Biochemist: The target is pyrimidine/purine nucleoside phosphorylase from Bacillota: MIESKMDNVTMMTKANIYWDGKVTSRTGYRKDGSKFTLGIITAGTYTFDVGDKEVVTLITGEAEIILPGENQWHTVKAPDIFEIPAHSQYQIRTPEVVEYLCDYYNK

The starting minibinder is: SERLARIRRRILSDPKARRRLFKLVRQPPSAIFSEEFRKQVEKIIKELGMEVSAIEVLRMILRYWDFLQELAKAEQ

Computed backbone of the complex, before any changes:
């Protein structure tokens, strides 16, 4: 039951394209200048390299993830939220489309 | 899970933290995306001296959203 809109944000017109379009996102900025992306992950298994710390909110769908320090897949089903430490790597796999919001933190 | 239930009980056991939590859950669920919502969660953690992350509290709120809304409704 996650709200489907964000108000008063700036959206970049250029999309971010990964794995030949299997994962896409669009970058936006909140009023205070903080960066976010709204993304779509299609069916598949993906490894993401993370720069700045991320907080990922799962908007729709269900996936399995392995976060840094973990060695087993576990399920996350929307609505859910998880954090990825700066300068780390995580894996996500899903049989169907998943939509997410990712907030980026400079620390 | 048992950890999320312990977090819920700890916050609800403190009248001030409980009122702050109730104010949060009276909003639409989309409020959880807001920085202000997350700042209020951090304030609860700090005020209670809890050794949990804001993410764990947010997961607890999401897990018990309907239950917490009913409690908040009963308290005005």
């Amino acid at each position: 039951m996650i709200e489907s809109k964000m108000d008063n944000v700036t959206m970049m017109t250029k999309a971010n394209i990964y794995w030949d379009g299997k994962v896409t996102s669009r970058t936006g900025y909140r009023k205070d200048g903080s960066k976010f992306t709204l993304g779509i992950i299609t069916a598949g298994t993906y490894t993401f390299d993370v720069g700045d710390k991320e907080v990922v909110t799962l908007i729709t769908g269900e996936a399995e993830i392995i976060l840094p320090g973990e060695n087993q897949w576990h399920t996350v089903k929307a609505p859910d939220i998880f954090e990825i430490p700066a300068h780390s790597q995580y894996q996500i796999r899903t049989p169907e489309v998943v939509e997410y919001l990712c907030d980026y933190y400079n620390k | 899970s048992e950890r999320l239930a312990r977090i819920r009980r700890r916050i609800l056991s403190d009248p001030k933290a409980r009122r702050r939590l109730f104010k949060l859950v009276r909003q639409p669920p989309s409020a959880i995306f807001s920085e202000e919502f997350r700042k209020q969660v951090e304030k609860i953690i700090k005020e209670l001296g809890m050794e949990v992350s804001a993410i764990e509290v947010l997961r607890m709120i999401l897990r018990y959203w309907d239950f917490l809304q009913e409690l908040a409704k009963a308290e005005q």

Structural biologist: Every structure and binding outcome here comes from computation rather than experiment.

Biochemist: The first round changes binder glutamate 35 to proline, arginine 38 to tyrosine and arginine 59 to lysine. Glu35 sits near the target's like-charged Asp32, Arg38 bonds with its Asp103 and Tyr105, and Arg59 pairs with its Asp80. Would the binder lose grip?

Structural biologist: No, its predicted grip tightens, making this the baseline. Pro35 rests against target Arg30, Asp103 and Tyr105. Tyr38 hydrogen-bonds to target Lys53 and Glu83 and touches Val55. Lys59 keeps the salt bridge and adds a hydrogen bond to target Ile81's backbone. Less repulsion and better packing may both contribute.

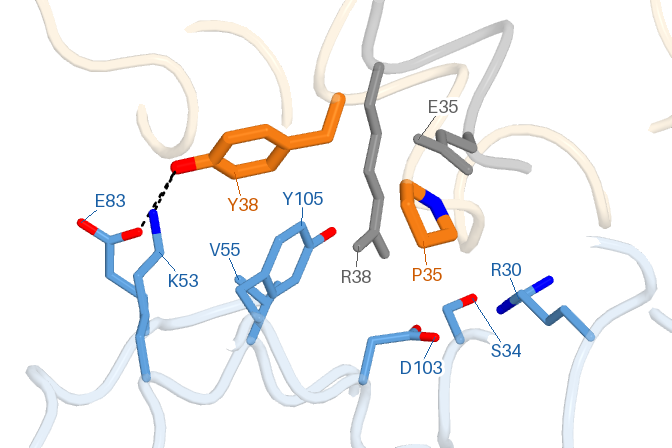
Arginine 38 to tyrosine and glutamate 35 to proline near target Lys53, Glu83 and Tyr105, with old side chains gray, new ones orange and target residues blue. The close-ups each come from a single predicted structure, whose polar contacts are dashed; the discussion ignores those that don't recur across predictions.

Biochemist: Next come proline 29 to aspartate, in a loop touching target Ile2, and glutamate 36 to alanine, which has no steady partner. Could they boost affinity?

Structural biologist: Yes, predicted binding improves, and both stay. Asp29 meets target Glu3 despite their like charges, so the contacts don't explain the gain.

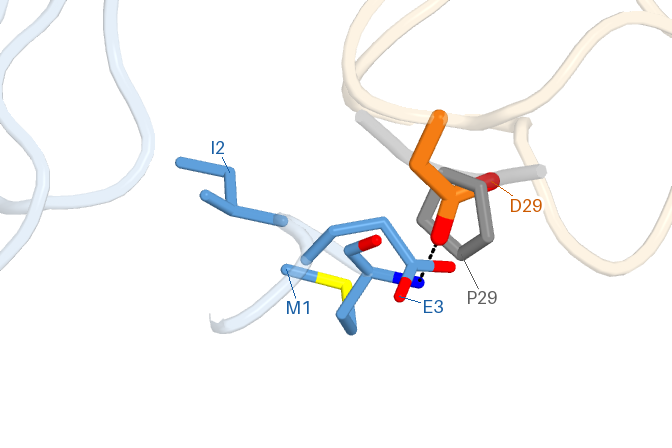
Proline 29 to aspartate near target Ile2 and Glu3.

Biochemist: Take tyrosine 38 to glutamate and aspartate 66 to phenylalanine. The tyrosine contacts target Lys53, Val55, Glu83 and Tyr105; the aspartate only grazes target Met1. An improvement?

Structural biologist: No, a large predicted step backward. Glu38 forms a salt bridge with target Lys53, but also approaches Glu83 and leaves Val55. Repulsion and lost packing probably outweigh that bridge. Binder Phe66 remains peripheral.

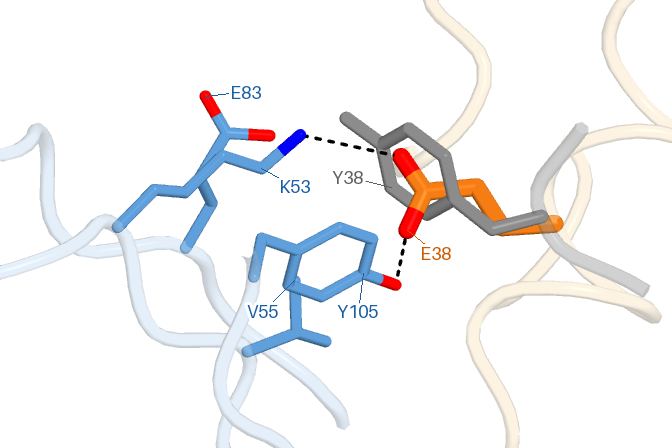
Tyrosine 38 to glutamate near target Lys53, Val55 and Glu83.

Biochemist: What about aspartate 29 to leucine, beside target Glu3, with proline 35 to alanine, against target Tyr105? Improvement or regression?

Structural biologist: A predicted regression. Leu29 finds target Ile2, but Ala35 has no lasting contact, and binder Tyr38 loses target Lys53 and Val55. Proline may help position the helix carrying that tyrosine.

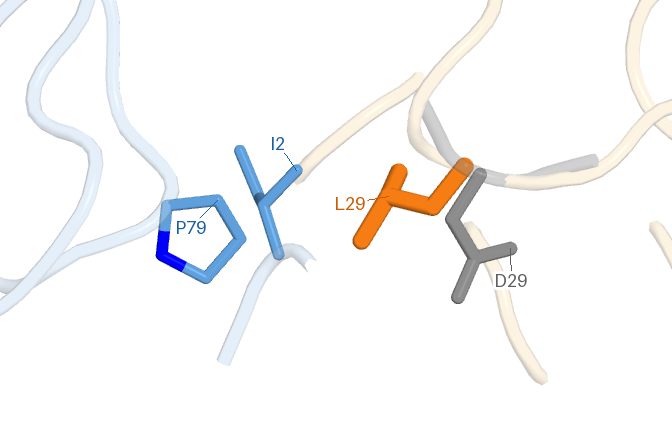
Aspartate 29 to leucine near target Ile2 and Pro79, with the old binder overlaid on the new pose.

Biochemist: Now aspartate 29 to proline, by target Glu3, and tyrosine 38 to valine, removing the hydroxyl bonded to target Lys53 and Glu83. Is the binder less sticky?

Structural biologist: Yes, as modelled. Pro29 still touches target Glu3, but Val38 only brushes target Tyr105. Valine's short reach is a plausible cause.

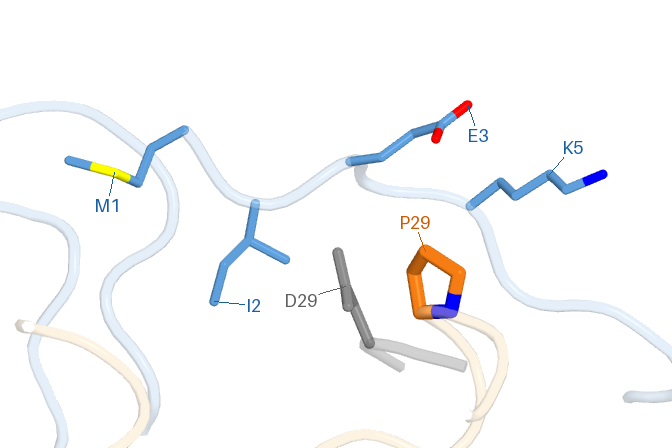
Aspartate 29 to proline near target Ile2 and Glu3.

Biochemist: Consider proline 35 to valine, against target Tyr105, and leucine 62 to isoleucine, against target Asp80 and Ile81. Would the grip loosen?

Structural biologist: Yes, the predicted grip loosens greatly. Val35 retains target Tyr105, and Ile62 meets target Ile2, Pro79 and Ile81, so contacts explain little. Both replacements branch near the backbone, which may suit their helices poorly.

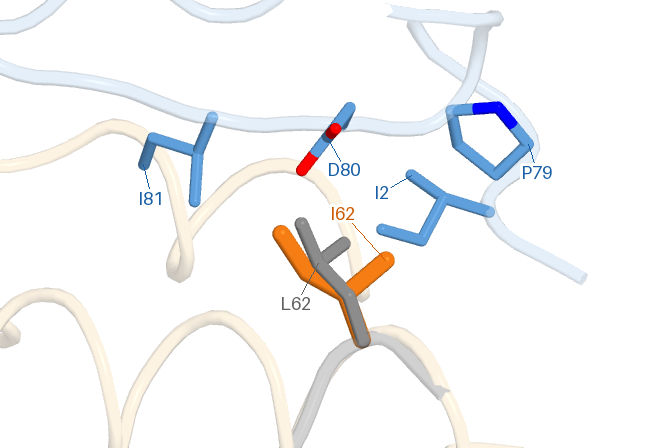
Leucine 62 to isoleucine near target Pro79, Asp80 and Ile81.

Biochemist: This round has phenylalanine 33 to tyrosine, leucine 58 to methionine and lysine 59 to glutamine. Phe33 touches target Ile2, Thr57 and Leu101; the others touch its Ile81, with Lys59 also bridging to its Asp80. Could affinity rise?

Structural biologist: No, it is expected to fall. Tyr33 retains target Thr57 and Leu101, and Met58 retains target Ile81. Neutral Gln59 keeps the backbone hydrogen bond but loses the salt bridge, one possible cost.

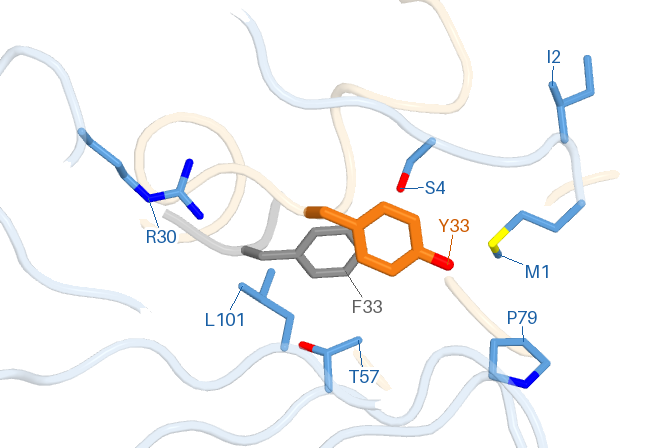
Phenylalanine 33 to tyrosine near target Ser4, Thr57 and Leu101.

Biochemist: Is leucine 58 to lysine alone, against target Ile81, an improvement?

Structural biologist: No, it is a major predicted setback, with no reliable placement of the binder. A charge probably sits badly against that hydrophobic side chain.

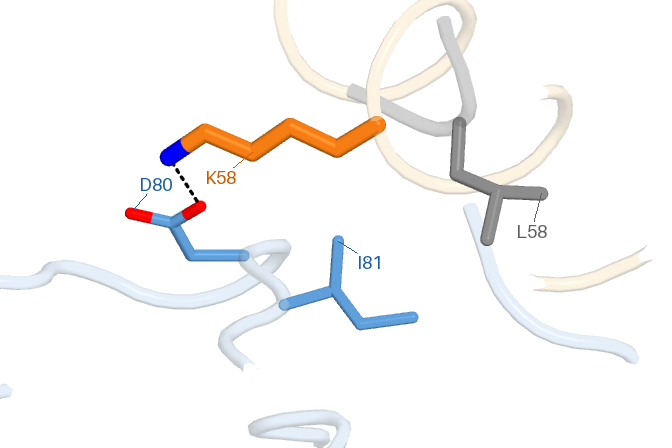
Leucine 58 to lysine near target Asp80 and Ile81.

Biochemist: Next are proline 35 to valine, tyrosine 38 to arginine and lysine 59 to arginine. Their target partners include Tyr105, the Lys53 and Glu83 pair, and Asp80, respectively. Improvement or regression?

Structural biologist: A computed regression. Arg59 preserves the salt bridge, but Val35 hardly reaches the target, and Arg38 bonds only to target Tyr105. Losing the proline and tyrosine contacts probably matters.

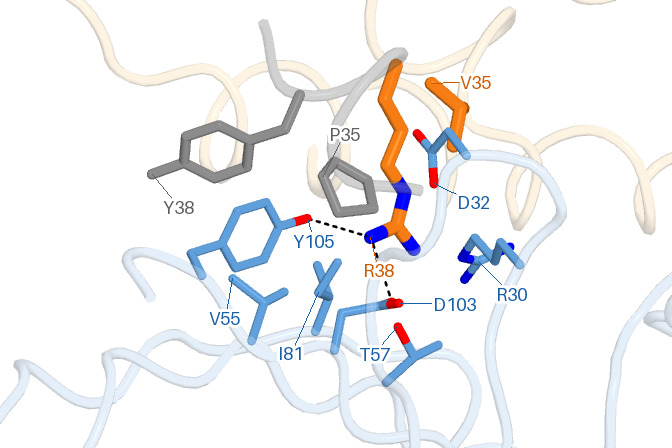
Tyrosine 38 to arginine and proline 35 to valine near target Arg30, Val55 and Tyr105.

Biochemist: With serine 34 to glutamine, beside target Arg30, and leucine 62 to valine, beside target Asp80 and Ile81, is the binder less sticky?

Structural biologist: Yes, far less in the prediction, which settles on no dependable arrangement. Shortening binder Leu62 may weaken packing, but either edit could be responsible.

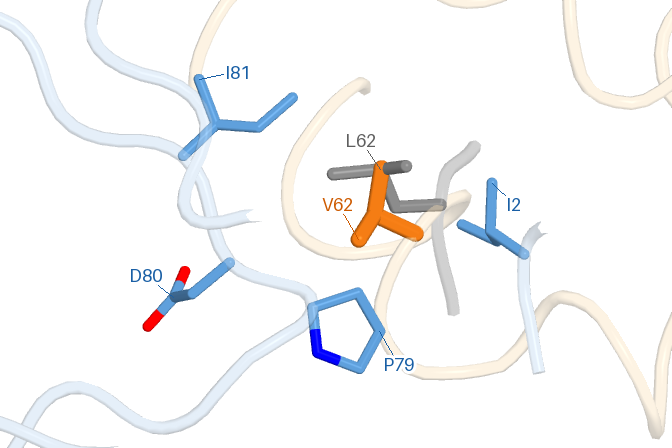
Leucine 62 to valine near target Pro79, Asp80 and Ile81.

Biochemist: Take phenylalanine 33 to isoleucine, at target Ile2, Thr57 and Leu101, and leucine 62 to methionine, at target Asp80 and Ile81. Would it lose grip?

Structural biologist: Yes, the modelled grip loosens. Ile33 loses target Ile2 but gains a backbone hydrogen bond to Arg30, while Met62 adds target Met1 and Pro79. These contacts offer no clear explanation.

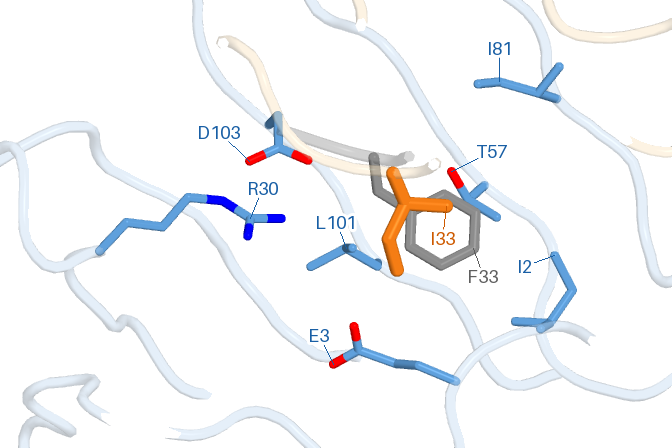
Phenylalanine 33 to isoleucine near target Arg30, Thr57 and Leu101.

Biochemist: Now proline 28 to glutamate and serine 30 to tryptophan. Pro28 has no steady partner, and Ser30 skims target Glu3, Lys5 and Arg30. Could these boost affinity?

Structural biologist: Yes, the predicted gain is large, and both enter the baseline. Trp30 nestles among target Ile2, Ser4, Lys5, Met6, Thr57, Ile59 and Leu101, its backbone bonding to Lys5 and Arg30. Covering that partly hydrophobic patch may help, though binder Glu28 could contribute even without steady contact.

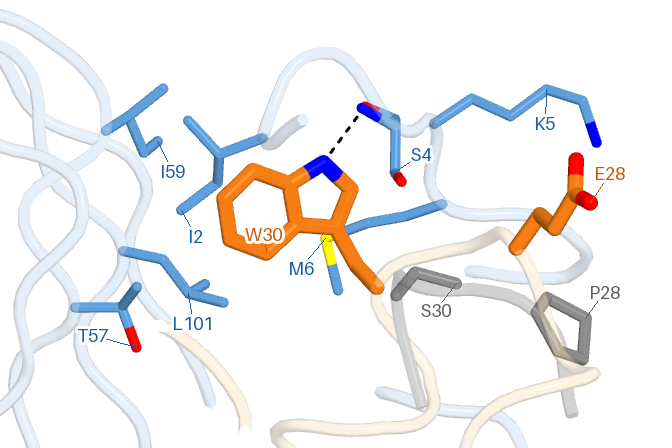
Serine 30 to tryptophan and proline 28 to glutamate near target Lys5, Met6 and Leu101.

Biochemist: Then alanine 36 to tyrosine, tyrosine 38 to tryptophan and lysine 59 to phenylalanine. Ala36 grazes target Asp32, Tyr38 bonds to target Lys53 and Glu83, and Lys59 to target Asp80 and Ile81. An improvement?

Structural biologist: No, predicted binding is far worse, and the pose is uncertain. Bulky rings may crowd the interface while sacrificing the hydroxyl and the positive charge.

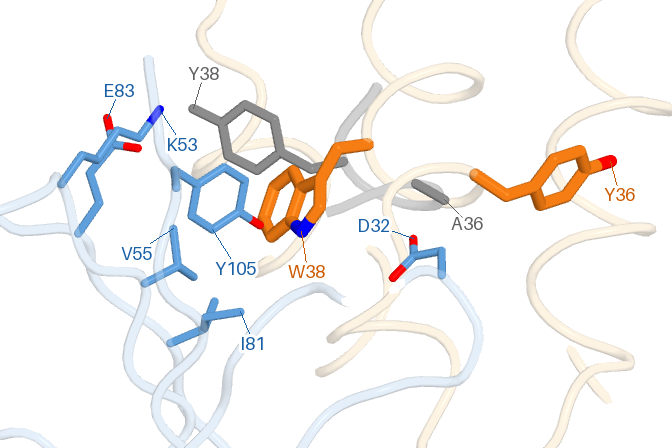
Tyrosine 38 to tryptophan and alanine 36 to tyrosine near target Asp32, Lys53 and Glu83, overlaid on the earlier design's pose.

Biochemist: What of tryptophan 30 to serine, in the target's Met6 and Leu101 patch, with tyrosine 38 to valine, at its Lys53 and Glu83? Improvement or regression?

Structural biologist: A predicted regression. Both smaller residues make only glancing contact. Lost packing and hydrogen bonds are likely costs, but this round cannot apportion them.

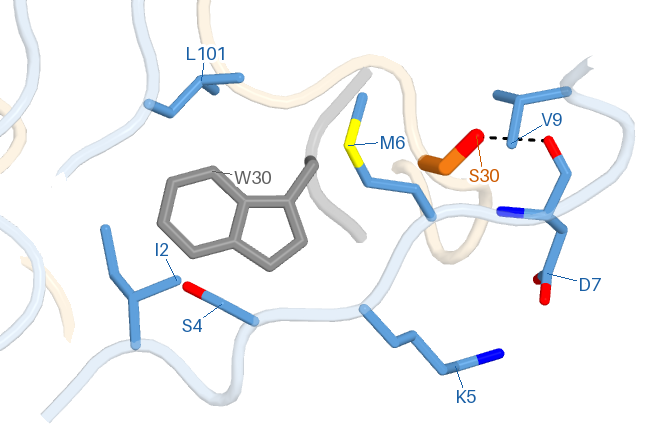
Tryptophan 30 to serine near target Lys5, Met6 and Leu101.

Biochemist: Consider phenylalanine 33 to arginine and proline 35 to lysine. Phe33 now touches target Ile2, and Pro35 target Ser34, Asp103 and Tyr105. Less sticky?

Structural biologist: Yes, much less, as computed. Arg33 finds no stable partner, Lys35 keeps only target Tyr105, and binder Trp30 loses target Ser4, Lys5 and Met6. The two long, charged side chains may displace the loop.

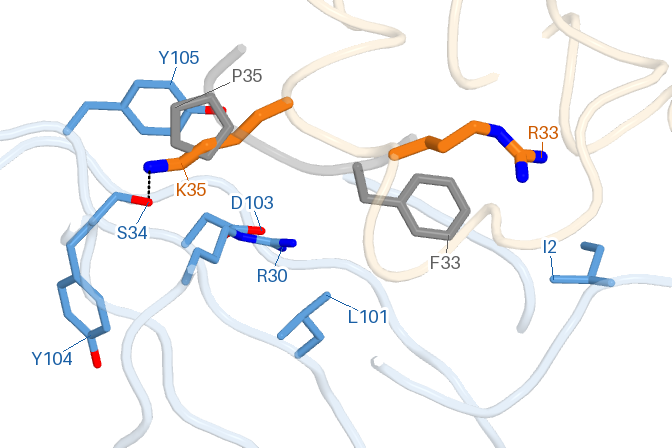
Proline 35 to lysine and phenylalanine 33 to arginine near target Ile2, Asp103 and Tyr105.

Biochemist: Next is arginine 3 to glutamate, with no steady target contact, plus tryptophan 30 to serine, in the target's Met6 and Leu101 patch. Would the grip loosen?

Structural biologist: No, the predicted grip tightens, and both carry forward. Ser30 touches target Ser4, binder Ile32 gains target Ser4 and Leu101, and binder Pro35 gains target Arg30. The loop may repack to compensate for the missing ring. Binder Glu3 has no steady partner, so contacts don't fully explain the gain. The earlier loss with Ser30 now points more toward the accompanying Val38.

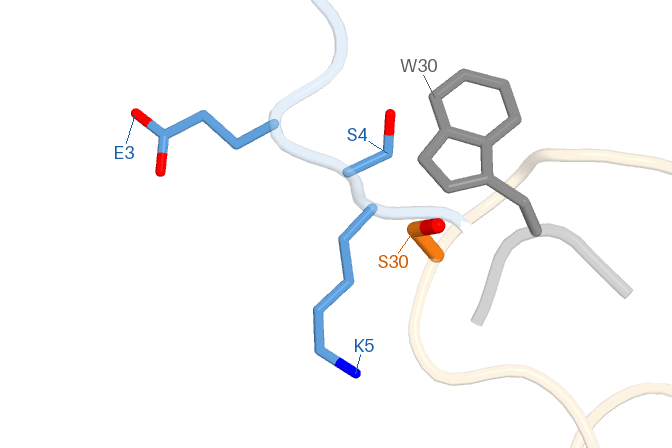
Tryptophan 30 to serine near target Glu3, Ser4 and Lys5, with the old binder overlaid on the new pose.

Biochemist: Take phenylalanine 33 to glutamine and leucine 62 to valine. Phe33 now only brushes the target, while Leu62 lies against its Pro79, Asp80 and Ile81. Could affinity rise?

Structural biologist: No, predicted affinity drops sharply. Gln33 hydrogen-bonds to target Thr57, and Val62 trades target Asp80 for Ile2. Every variant with valine or isoleucine at 62 fares badly, suggesting that branching near the backbone hurts, though none isolates it.

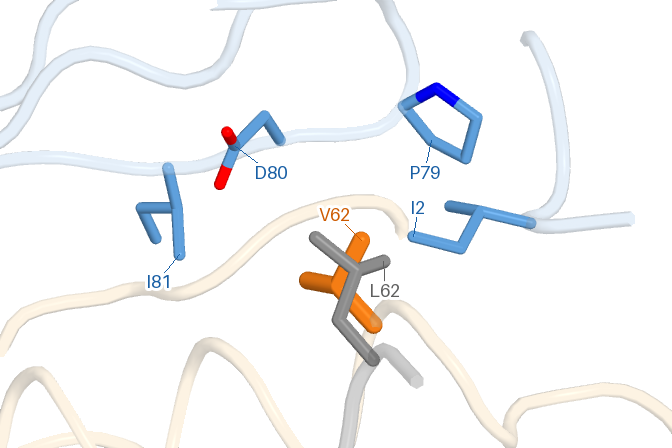
Leucine 62 to valine near target Ile2, Pro79 and Ile81.

Biochemist: Is proline 35 to serine alone, against target Arg30, Asp103 and Tyr105, an improvement?

Structural biologist: No, a large step backward in the prediction. Ser35 retains only target Tyr105. Proline's ring probably supplies both fit and rigidity, consistent with the alanine, valine and lysine variants.

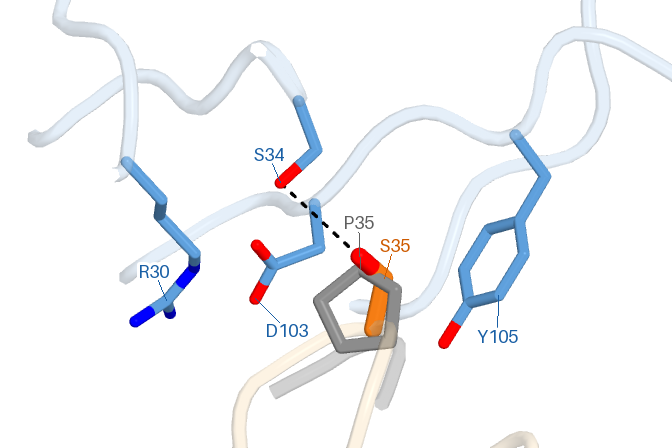
Proline 35 to serine near target Arg30, Asp103 and Tyr105.

Biochemist: And phenylalanine 33 to serine, where the ring grazes target Arg30, Ile81, Asp103 and Tyr105? Improvement or regression?

Structural biologist: A predicted improvement, and it is kept. Ser33 touches target Val55 and hydrogen-bonds to Asp103 and, through its own backbone, Tyr105. Binder Glu28 gains a salt bridge with target Lys5. A small polar residue may let the loop settle where larger ones cannot.

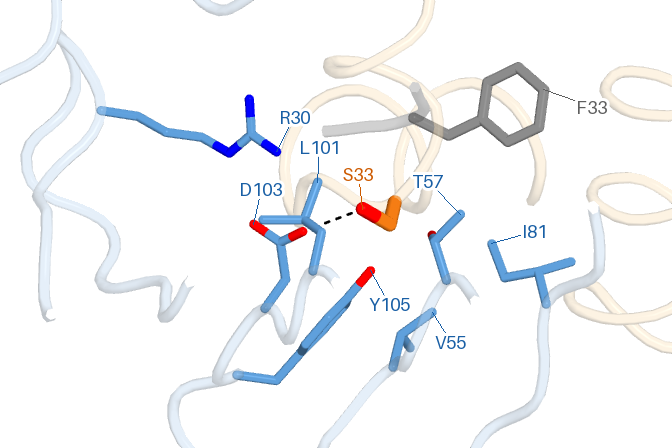
Phenylalanine 33 to serine near target Val55, Asp103 and Tyr105.

Biochemist: Which design is best overall?

Structural biologist: That one, predicted to bind far better than the start: SEELARIRRRILSDPKARRRLFKLVRQEDSAISSPAFYKQVEKIIKELGMEVSAIEVLKMILRYWDFLQELAKAEQ

It carries Glu3, Glu28, Asp29, Ser33, Pro35, Ala36, Tyr38 and Lys59, and its interface is confidently modelled.

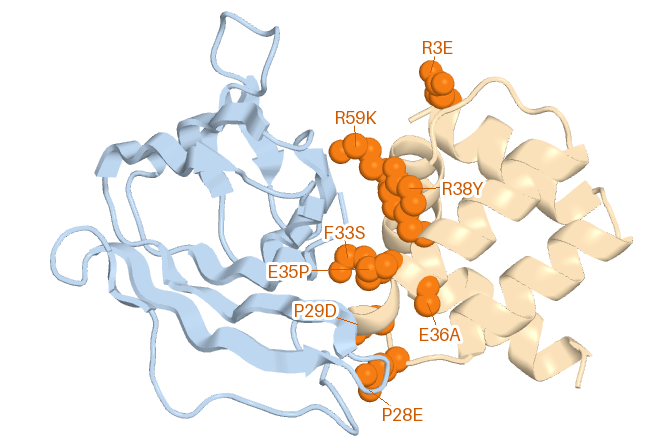
The final complex, with the target pale blue, the binder pale orange and side chains differing from the start as orange spheres.

Biochemist: So what does this target want from a binder?

Structural biologist: The predictions favor two helices and a loop working together. On one helix, rigid Pro35 meets target Tyr105, while Tyr38 offers a ring to target Val55 and a hydroxyl to Lys53 and Glu83. On the other, hydrophobic Ile55, Leu58 and Leu62 surround target Ile81, and positive Lys59 pairs with target Asp80. The loop is more adaptable, doing best with acidic Glu28 by target Lys5, Ser30 by target Met6 and small, polar Ser33 by target Asp103.

The clearest things to avoid in the binder are lysine at 58 and losing proline at 35. From combined edits, the predictions also disfavor replacing Tyr38, removing the charge at 59, and putting valine or isoleucine at 62.